Interviewer: Our target is Fas apoptotic inhibitory molecule 1, from Ecdysozoa; the sequence may be a single domain of it.
Target sequence: MTDKQDIVAHWSVPVHDRIYEIEFEHGTASGKRVIRVDGKEILRRNWMFSLVGKEIFDIGKFKCVINVEALGTFLYEYTLEVNGKSYEKFREEVAKKLKSWTTILDGQETRICLDKGTMDIWVNGQKMNTAGEFLEDGTKTHFEIGRNVCYVKATSSGNKKLGFIYQLYINNNEIITSDK
Starting nanobody, the first parent: QVQLVESGGGSVQAGGSLRLSCAASGSSASNYNMGWFRQAPGKEREGVAALSSTGSNTYYADSVKGRFTVSLDNAKNTVYLQMNSLKPEDTALYYCAAVTGPPPLLPFPELVDYWGQGTQVTVSA

Structure prediction before any mutation:
Amino acid sequence: MTDKQDIVAHWSVPVHDRIYEIEFEHGTASGKRVIRVDGKEILRRNWMFSLVGKEIFDIGKFKCVINVEALGTFLYEYTLEVNGKSYEKFREEVAKKLKSWTTILDGQETRICLDKGTMDIWVNGQKMNTAGEFLEDGTKTHFEIGRNVCYVKATSSGNKKLGFIYQLYINNNEIITSDK
Amino acid sequence: QVQLVESGGGSVQAGGSLRLSCAASGSSASNYNMGWFRQAPGKEREGVAALSSTGSNTYYADSVKGRFTVSLDNAKNTVYLQMNSLKPEDTALYYCAAVTGPPPLLPFPELVDYWGQGTQVTVSA
């Protein structure tokens, strides 16, 4: 807590294989700037001439920019850009491309991530071998996590505007928890 | 915006083989999930096989499993359907299909974004 009182922003950046957690510290007297990704410090400036401006950094293959802007006396706005898009726009686009679930499986927190465009499935950063099957009302994409038998069922209302419904089953039980 | 050109259809005797090709062209053609449908006279158009744009996920109708193989040549943006051990019941007009969204859900031909012209496959007893 003592070394975290200058933490002014936090962003979660979900991608296929993981969620990157970004923390930003800003010292309004010293101009200190610290960027941590998943708890690891990747940039530190203990003193800055300017209290506002941009910091450019990479997470994986993604180019990121943190913007510091003044809103008024001693009031700042902190925003993130990912690959040239606002954080909000990036998250919106990710939600169109990806669907994910988090559950506890065999005593371990497990994130299952589906790429809606390819039906590729990632489990805690590992791309899974899959087998596809047609159904009368959609498809199943089967995979295994250890001894657990899993599939994603994709169904459509028959209307492109309503999109597709994706349901994850593990050992014949539907997993309802979703990251978006 | 995407154009699909099928080829490789023809007539064969039962037990024979044919290889269908579907060349996709146009803007961003490599991002499309591709599939094959067929329609026999007097029957509804039915899904045969599909694959994701990366080629890593494939789907087959039960009636063709083990006999047909769908594959992708990324360099040519071309999807192939290798049809082995052909039966008279496989006689149909075969269509290539492309989808901008999730891989083709072959029970739902109304969700297909682009169709080819079709290529005829005739299997004689």
């Amino acid at each position: 807590m003592t070394d975290k009182q200058d933490i002014v922003a936090h962003w979660s950046v979900p991608v296929h294989d993981r969620i990157y957690e970004i923390e930003f510290e800003h010292g309004t007297a010293s101009g200190k700037r610290v960027i941590r990704v998943d708890g690891k410090e990747i940039l530190r400036r203990n003193w800055m001439f300017s209290l506002v401006g941009k910091e450019i950094f990479d997470i994986g293959k993604f180019k990121c920019v943190i913007n510091v802007e003044a809103l008024g006396t001693f009031l700042y706005e902190y925003t993130l850009e990912v690959n040239g898009k606002s954080y909000e726009k990036f998250r919106e686009e990710v939600a169109k491309k990806l669907k994910s679930w988090t559950t506890i499986l065999d005593g371990q927190e497990t994130r299952i991530c589906l790429d809606k465009g390819t039906m590729d499935i990632w489990v805690n950063g590992q791309k899974m071998n899959t087998a596809g099957e047609f159904l009368e009302d959609g498809t199943k994409t089967h995979f295994e996590i250890g001894r657990n038998v899993c599939y994603v069922k994709a169904t459509s209302s028959g209307n492109k505007k309503l999109g597709f419904i994706y349901q994850l089953y593990i050992n014949n039980n539907e997993i309802i928890t979703s990251d978006k | 915006q995407v154009q699909l050109v099928e080829s490789g259809g023809g007539s064969v005797q039962a037990g024979g083989s044919l290889r269908l090709s579907c060349a996709a062209s146009g803007s961003s053609a490599s991002n499309y999930n591709m599939g094959w449908f067929r329609q026999a006279p007097g029957k509804e158009r039915e899904g045969v096989a599909a694959l994701s744009s990366t080629g890593s996920n494939t789907y087959y109708a039960d009636s063709v499993k083990g006999r047909f193989t769908v594959s992708l040549d990324n360099a040519k943006n071309t999807v192939y359907l290798q049809m082995n051990s052909l039966k008279p019941e496989d006689t149909a007009l075969y269509y290539c299909a492309a989808v901008t969204g999730p891989p083709p859900l072959l029970p739902f031909p109304e969700l297909v974004d682009y169709w080819g012209q079709g290529t005829q496959v005739t299997v004689s007893a």
Every structure and every binding outcome we discuss is computed from models, and nothing has been measured in a laboratory. Does the N57R + Y59R + P102L variant bind the target more tightly than the parent does?

Designer: No, it is predicted to bind far less tightly, so the parent stays. Numbers here simply count along each chain, not by an antibody scheme. N57 and Y59 sit in CDR2, P102 in CDR3. In the parent, the N57 side chain hydrogen-bonds to the target's D120, T130 and the backbone of T118, and also touches M119. Y59 lies against G132, E133, F134 and T139 and hydrogen-bonds to T141, while P102 touches F164. The variant's modelled interface is too uncertain to read. Perhaps two long, charged arginines suit these snug, partly greasy sites poorly, but the three changes can't be separated.

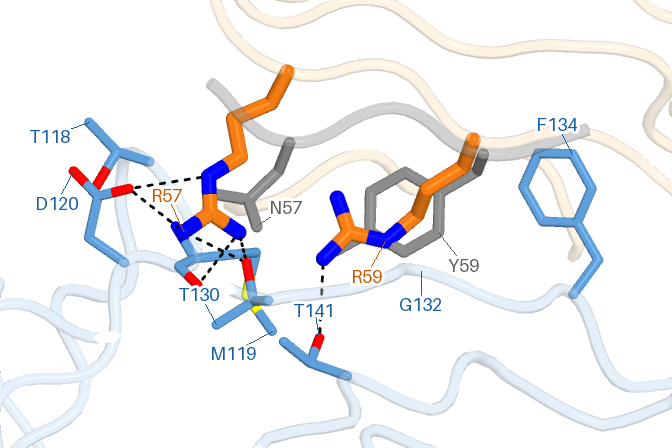
Close-up of N57R and Y59R, with the old side chains in gray, the new ones in orange and target residues, including T118, D120, F134 and T141, in blue. In every panel, a dashed line is a polar contact in that particular model; only those that persist from model to model count as bonds in the text.

Interviewer: Characterise the binding outcome of A50L + N57I + L111P.

Designer: Impaired binding, by prediction, and the parent is kept. In CDR2, A50 rests against the target's F134, and N57 makes the hydrogen bonds I just described. In CDR3, L111 lies along K160 and hydrogen-bonds to it through its own backbone. Again the model offers no trustworthy contacts for the variant. Isoleucine's side chain can't hydrogen-bond, so losing N57's polar contacts may contribute, though the other two changes could matter as much.

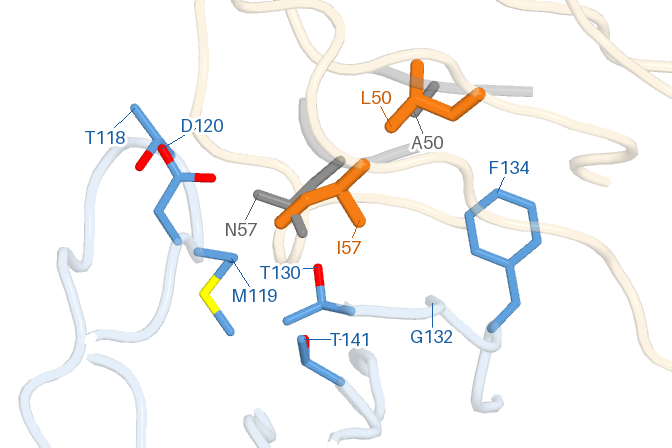
Close-up of A50L and N57I, drawn with target residues T118, D120, T130 and F134.

Interviewer: Can you help me understand the effect of P103L on how well the binder recognises the target?

Designer: Recognition is predicted to improve, so P103L is carried forward into a new parent. This CDR3 proline touches the target's T118 and M119. Leucine gives up those contacts, but its backbone now pairs with the backbone of G117. Elsewhere, Y60 gains a backbone pairing with G132, while P102 loses its contact with F164. A likely reason is that removing proline's rigid ring frees the backbone to pair with the target.

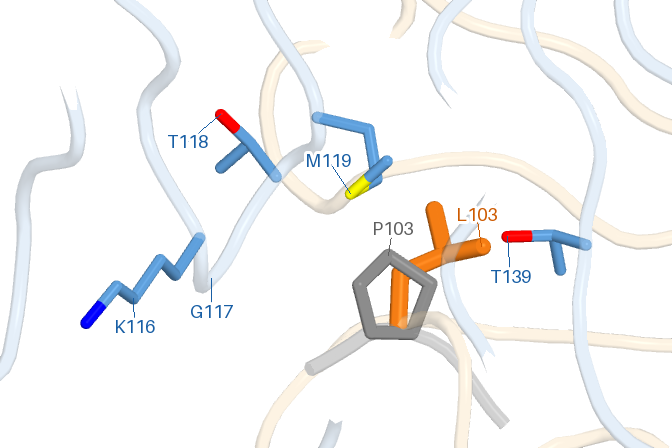
Close-up of P103L, drawn with target residues K116, G117, T118 and M119.

Interviewer: Weaker or stronger: the binder with P102Y?

Designer: Weaker, by prediction; the parent with L103 stays. P102, next door in CDR3, now has only slight contact with the target's K116, G117 and Y166. Tyrosine does little better, grazing K116, G117 and F164. Meanwhile the backbone pairings of L103 with G117 and Y60 with G132 both disappear, and F108 trades F164 for S156. The bulkier ring may disturb the loop without earning contacts of its own.

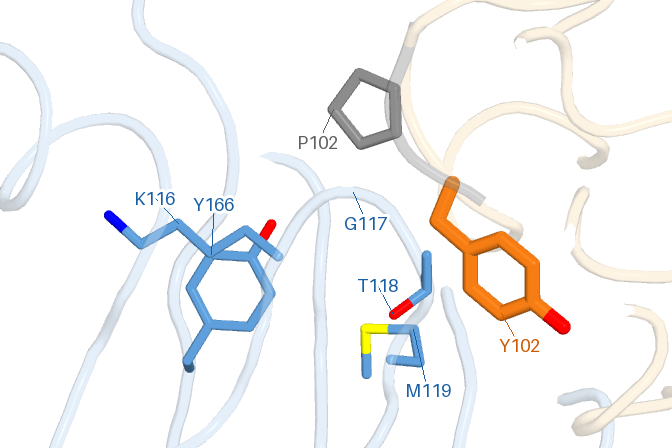
Close-up of P102Y, drawn with target residues K116, G117, M119 and Y166.

Interviewer: Should the P104L variant be considered a downgrade from the parent?

Designer: Yes, a predicted downgrade, and it is not kept. P104, also in CDR3, sits against M119, A154 and F164 of the target. Leucine keeps all three and adds T139 and Y166, and L103 gains M119 as well. The only listed loss is F108's contact with G138. On contacts alone this should look attractive, so they don't explain the result.

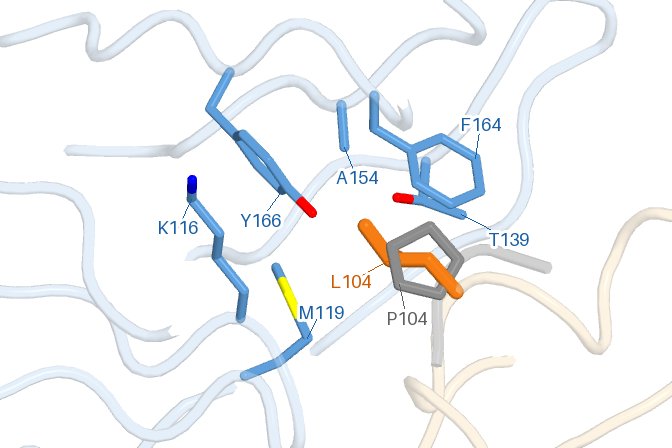
Close-up of P104L, drawn with target residues M119, T139, A154, F164 and Y166.

Interviewer: I'm curious whether P107R leaves the target bound more firmly than the parent does.

Designer: Yes, more firmly, according to the prediction, and P107R joins P103L in the parent. In CDR3, P107 touches only F134 of the target. Arginine keeps that contact, adds E136 and G138, and its side chain hydrogen-bonds to the backbone of L135 and E136. P104 also picks up T139, while F108 lets go of G138. The gain plausibly comes from a long, polar side chain that can hydrogen-bond to this loop, as proline's cannot.

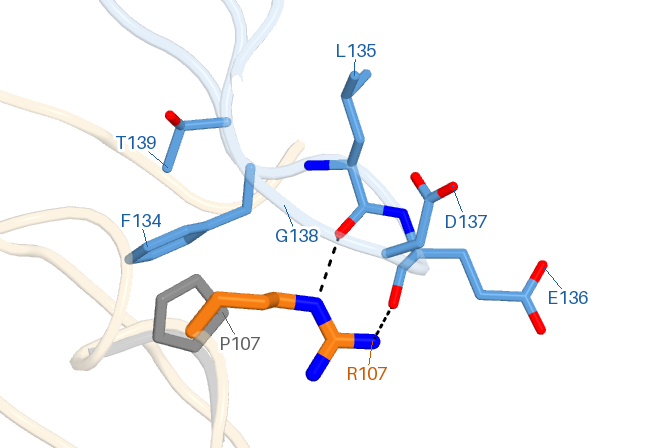
Close-up of P107R, drawn with target residues F134, L135, E136 and G138.

Interviewer: Does S56D + Y59H + G101Y bind more tightly than the parent?

Designer: No, far less tightly, the prediction says, so the parent is unchanged. S56, in CDR2, hydrogen-bonds to the target's D120. Y59 holds its broad patch from M119 to F134 and T139, plus the hydrogen bond to T141. G101, in CDR3, just grazes G117. No reliable interface is modelled for the variant. One suspect is the new aspartate, which would bring a negative charge towards the equally negative D120, but the trial doesn't isolate it.

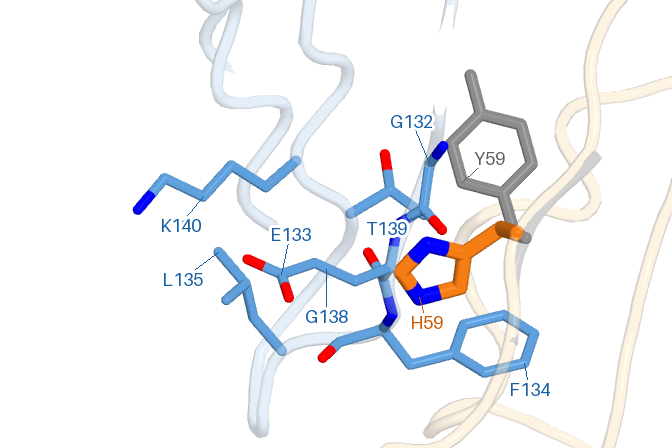
Close-up of Y59H, with the variant laid onto the earlier design's pose and target residues G132, F134, T139 and K140 among those drawn.

Interviewer: Characterise the binding outcome of L105I + F108P + L111K.

Designer: Severely impaired binding, by prediction, and none of it is kept. All three positions are in CDR3. In the parent, L105 touches the target's F164, F108 lies against D137 and F164, and L111 against K160. The variant has no dependable modelled contacts. Putting a lysine where the parent's leucine meets K160 invites repulsion between like charges, which may be part of the problem; the other two changes remain possible culprits.

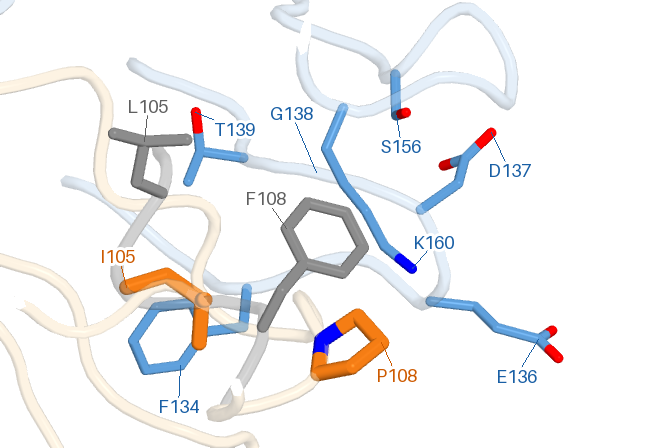
Close-up of L105I and F108P, with the variant laid onto the earlier design's pose and target residues D137, G138, S156 and K160 among those drawn.

Interviewer: What is the effect of S52T + S56E + F108Y on how well the binder recognises the target?

Designer: Recognition is predicted to suffer, so the parent holds. In CDR2, T52 keeps S52's contact with the target's T118 and adds M119. E56 loses the hydrogen bond to D120 and sits near that like charge, though it forms a salt bridge with K127. In CDR3, Y108 keeps F108's contacts with D137 and F164, adds K160, and hydrogen-bonds to the backbone of D137. N57 and P102 gain contacts too, but L103 loses its backbone pairing with G117 and P104 loses M119. Repulsion between E56 and D120 may offset the gains, though no single change can be blamed.

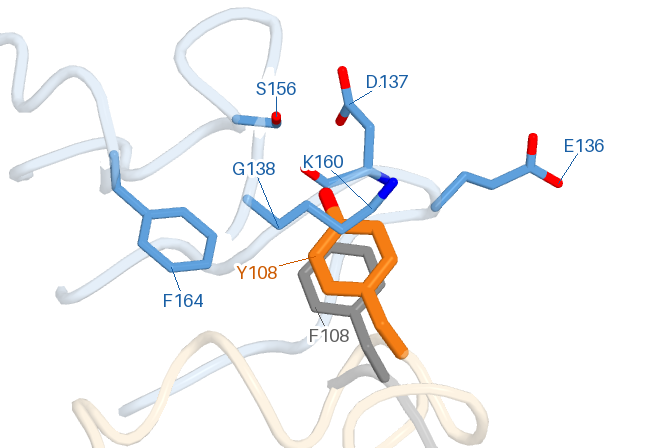
Close-up of F108Y, drawn with target residues D137, G138, S156, K160 and F164.

Interviewer: Weaker or stronger: the binder with S52N + T58I + R107H?

Designer: Much weaker, by prediction, and the parent stays. Yet the modelled contacts look healthy. In CDR2, N52 still touches the target's T118 and adds hydrogen bonds to its backbone and to D120, while I58 keeps T58's backbone pairing with G132. In CDR3, H107 preserves R107's hydrogen bonds to the backbone of L135 and E136, trading contact with G138 for L135 and D137. These contacts don't account for so large a drop.

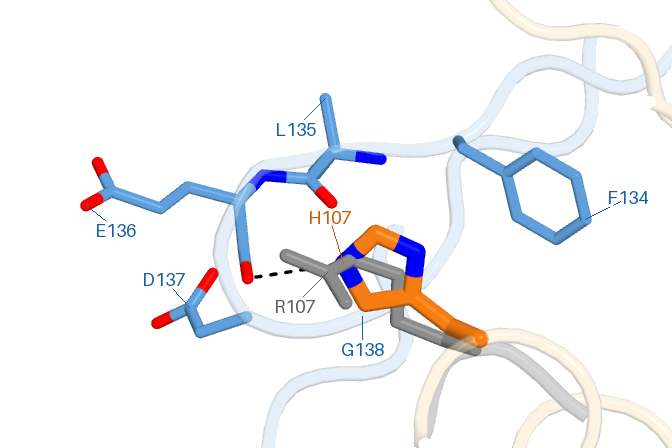
Close-up of R107H, drawn with target residues F134, L135, E136, D137 and G138.

Interviewer: Is the S52L + S53A + N57M variant a downgrade from the parent?

Designer: Yes, a large predicted downgrade; the parent is retained. All three changes fall in CDR2. S52 touches the target's T118, S53 only grazes it, and N57 hydrogen-bonds to D120, T130 and the backbone of T118. The variant's contacts can't be read with confidence. Methionine can't replace asparagine's hydrogen bonds, which may be costly at this polar spot, but the serine changes arrive with it.

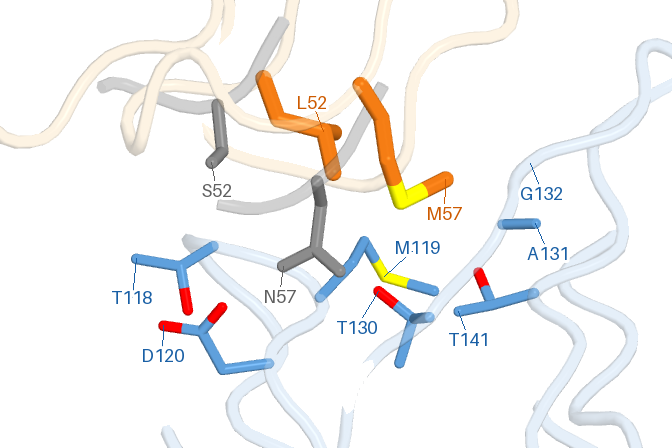
Close-up of S52L and N57M, drawn with target residues T118, M119, D120, T130 and T141 among others.

Interviewer: Does S56T leave the target bound more firmly than the parent does?

Designer: No, just as firmly, by prediction, so the parent keeps S56. Threonine holds the CDR2 side chain's hydrogen bond to the target's D120 and adds contact with K127. Both residues are small and carry a hydroxyl, which probably explains why the swap changes so little.

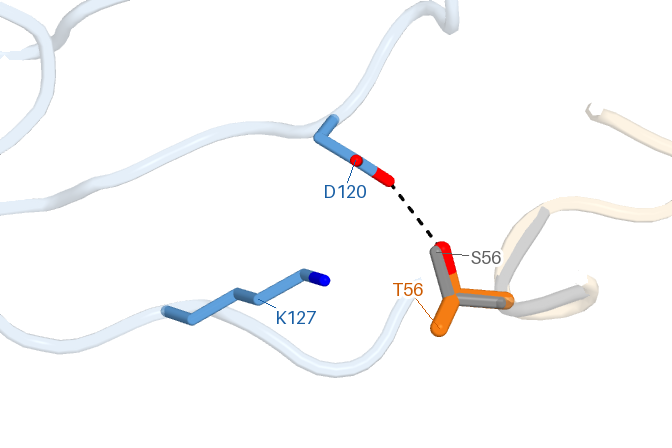
Close-up of S56T, drawn with target residues D120 and K127.

Interviewer: Does the L105V variant bind more tightly than the parent?

Designer: No, the prediction has it binding about as tightly, and L105 remains in the parent. Valine, like the CDR3 leucine, rests against the target's F164. Small extra contacts appear from F108 to G138 and from L111 to K161. One greasy side chain replaces another here, so a similar result is reasonable.

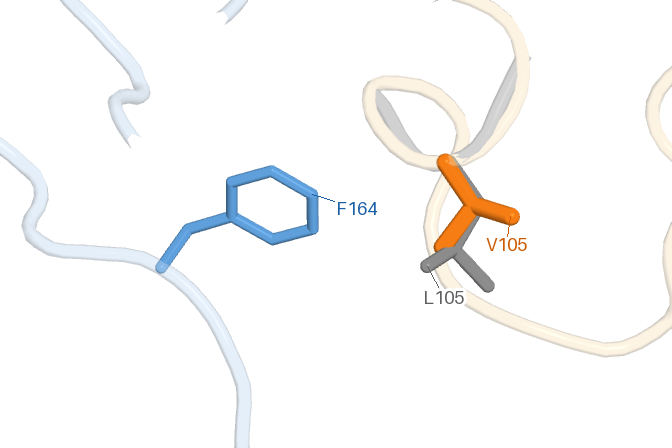
Close-up of L105V, drawn with target residue F164.

Interviewer: Characterise the binding outcome of E110Q.

Designer: Essentially unchanged binding, as predicted, so the parent is not replaced. In CDR3, E110 forms a salt bridge with the target's K160. Neutral glutamine can't, and it only skims G158. F108 gains contact with G138 and G158, and L111 with G158, which may make up for the lost charge pair.

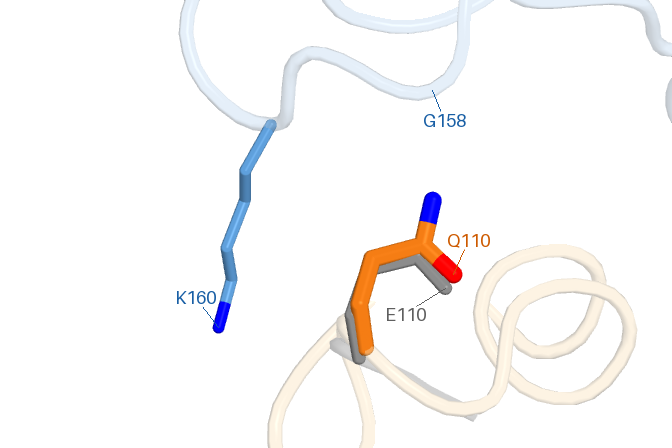
Close-up of E110Q, drawn with target residues G158 and K160.

Interviewer: How does S56H + L105Q + L111Y affect the binder's recognition of the target?

Designer: Recognition is predicted to improve, and all three changes enter the parent alongside L103 and R107. In CDR2, H56 gives up the hydrogen bond to the target's D120 and touches K127 instead. In CDR3, Q105 still meets F164. Y111 keeps its backbone hydrogen bond to K160, and its side chain adds hydrogen bonds to S156 and the backbone of N159 while lying against N159, K160 and F164. D113 gains a salt bridge with K160 as E110 loses one. Tyrosine's mix of aromatic ring and hydroxyl suits this mixed surface, but the trial can't assign it the credit.

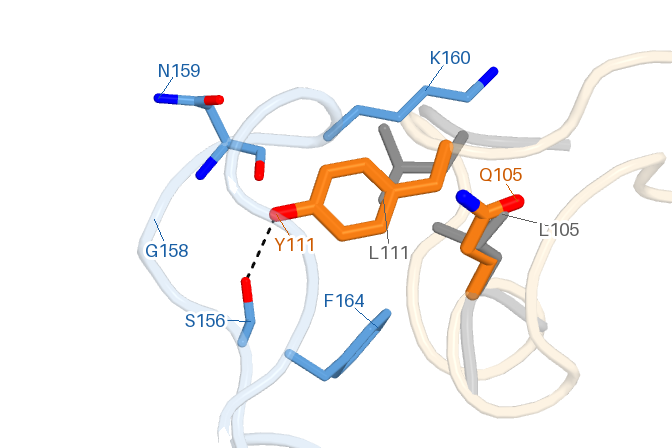
Close-up of L105Q and L111Y, drawn with target residues S156, N159, K160 and F164.

Interviewer: Weaker or stronger: the binder with R107S?

Designer: Neither, by prediction, so R107 stays. Serine keeps contact with the target's F134 and G138 and hydrogen-bonds to the backbone of G138, but it loses E136 and the hydrogen bonds to the backbone of L135 and E136. Perhaps one polar contact with this loop is enough, and arginine's extra reach adds little.

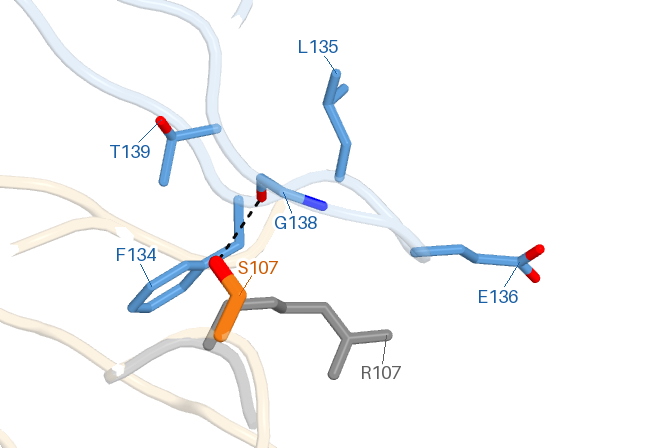
Close-up of R107S, drawn with target residues F134, L135, E136 and G138.

Interviewer: Which design is the overall best, then?

Designer: The last parent, which carries S56H, P103L, L105Q, P107R and L111Y. It is predicted to bind far better than the starting nanobody, with a confidently modelled interface.
Final design: QVQLVESGGGSVQAGGSLRLSCAASGSSASNYNMGWFRQAPGKEREGVAALSSTGHNTYYADSVKGRFTVSLDNAKNTVYLQMNSLKPEDTALYYCAAVTGPLPQLRFPEYVDYWGQGTQVTVSA

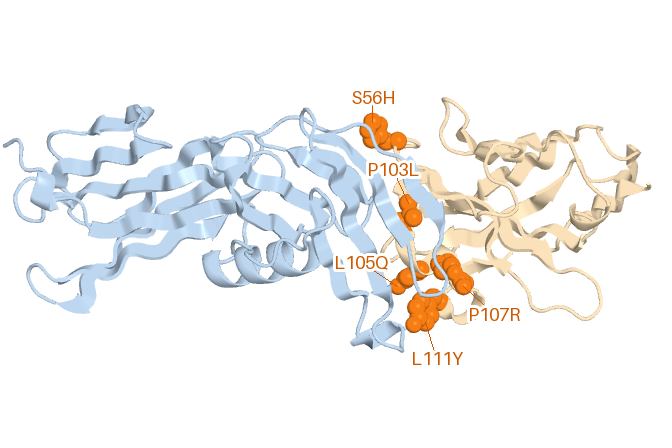
The whole final complex, with the target in pale blue, the binder in pale orange and the side chains that differ from the start shown as orange spheres.

Interviewer: What does this target want from a binder?

Designer: In CDR2, the predictions favor keeping N57, a compact polar residue facing T118, D120 and T130, and Y59, an aromatic with a hydroxyl that spans F134 and reaches T141. Every replacement tried at either position lost, though always in company. Small residues at 50 and 52 also look safest, with the same caveat. Position 56 is more forgiving: threonine matches serine, and histidine appears in a winning combination. Acids there are best avoided, since D120 is close by and both acidic variants lost.

In CDR3, the clearest single-change lessons are leucine over proline at 103, where the backbone can pair with G117, and proline over tyrosine at 102 and over leucine at 104. Position 107 favors a side chain that can hydrogen-bond to the loop from L135 to G138; arginine and serine look equivalent, while histidine lost in a combination. Phenylalanine is the safest choice at 108. Position 105 needs only modest contact with F164, and 110 doesn't seem to need its charge.

Around K160, tyrosine at 111 looks promising but unproven alone, and D113 offers a fitting opposite charge, though it was never varied. A lysine at 111 is best avoided. Finally, more contacts don't guarantee a better prediction: leucine at 104 gained several and still lost.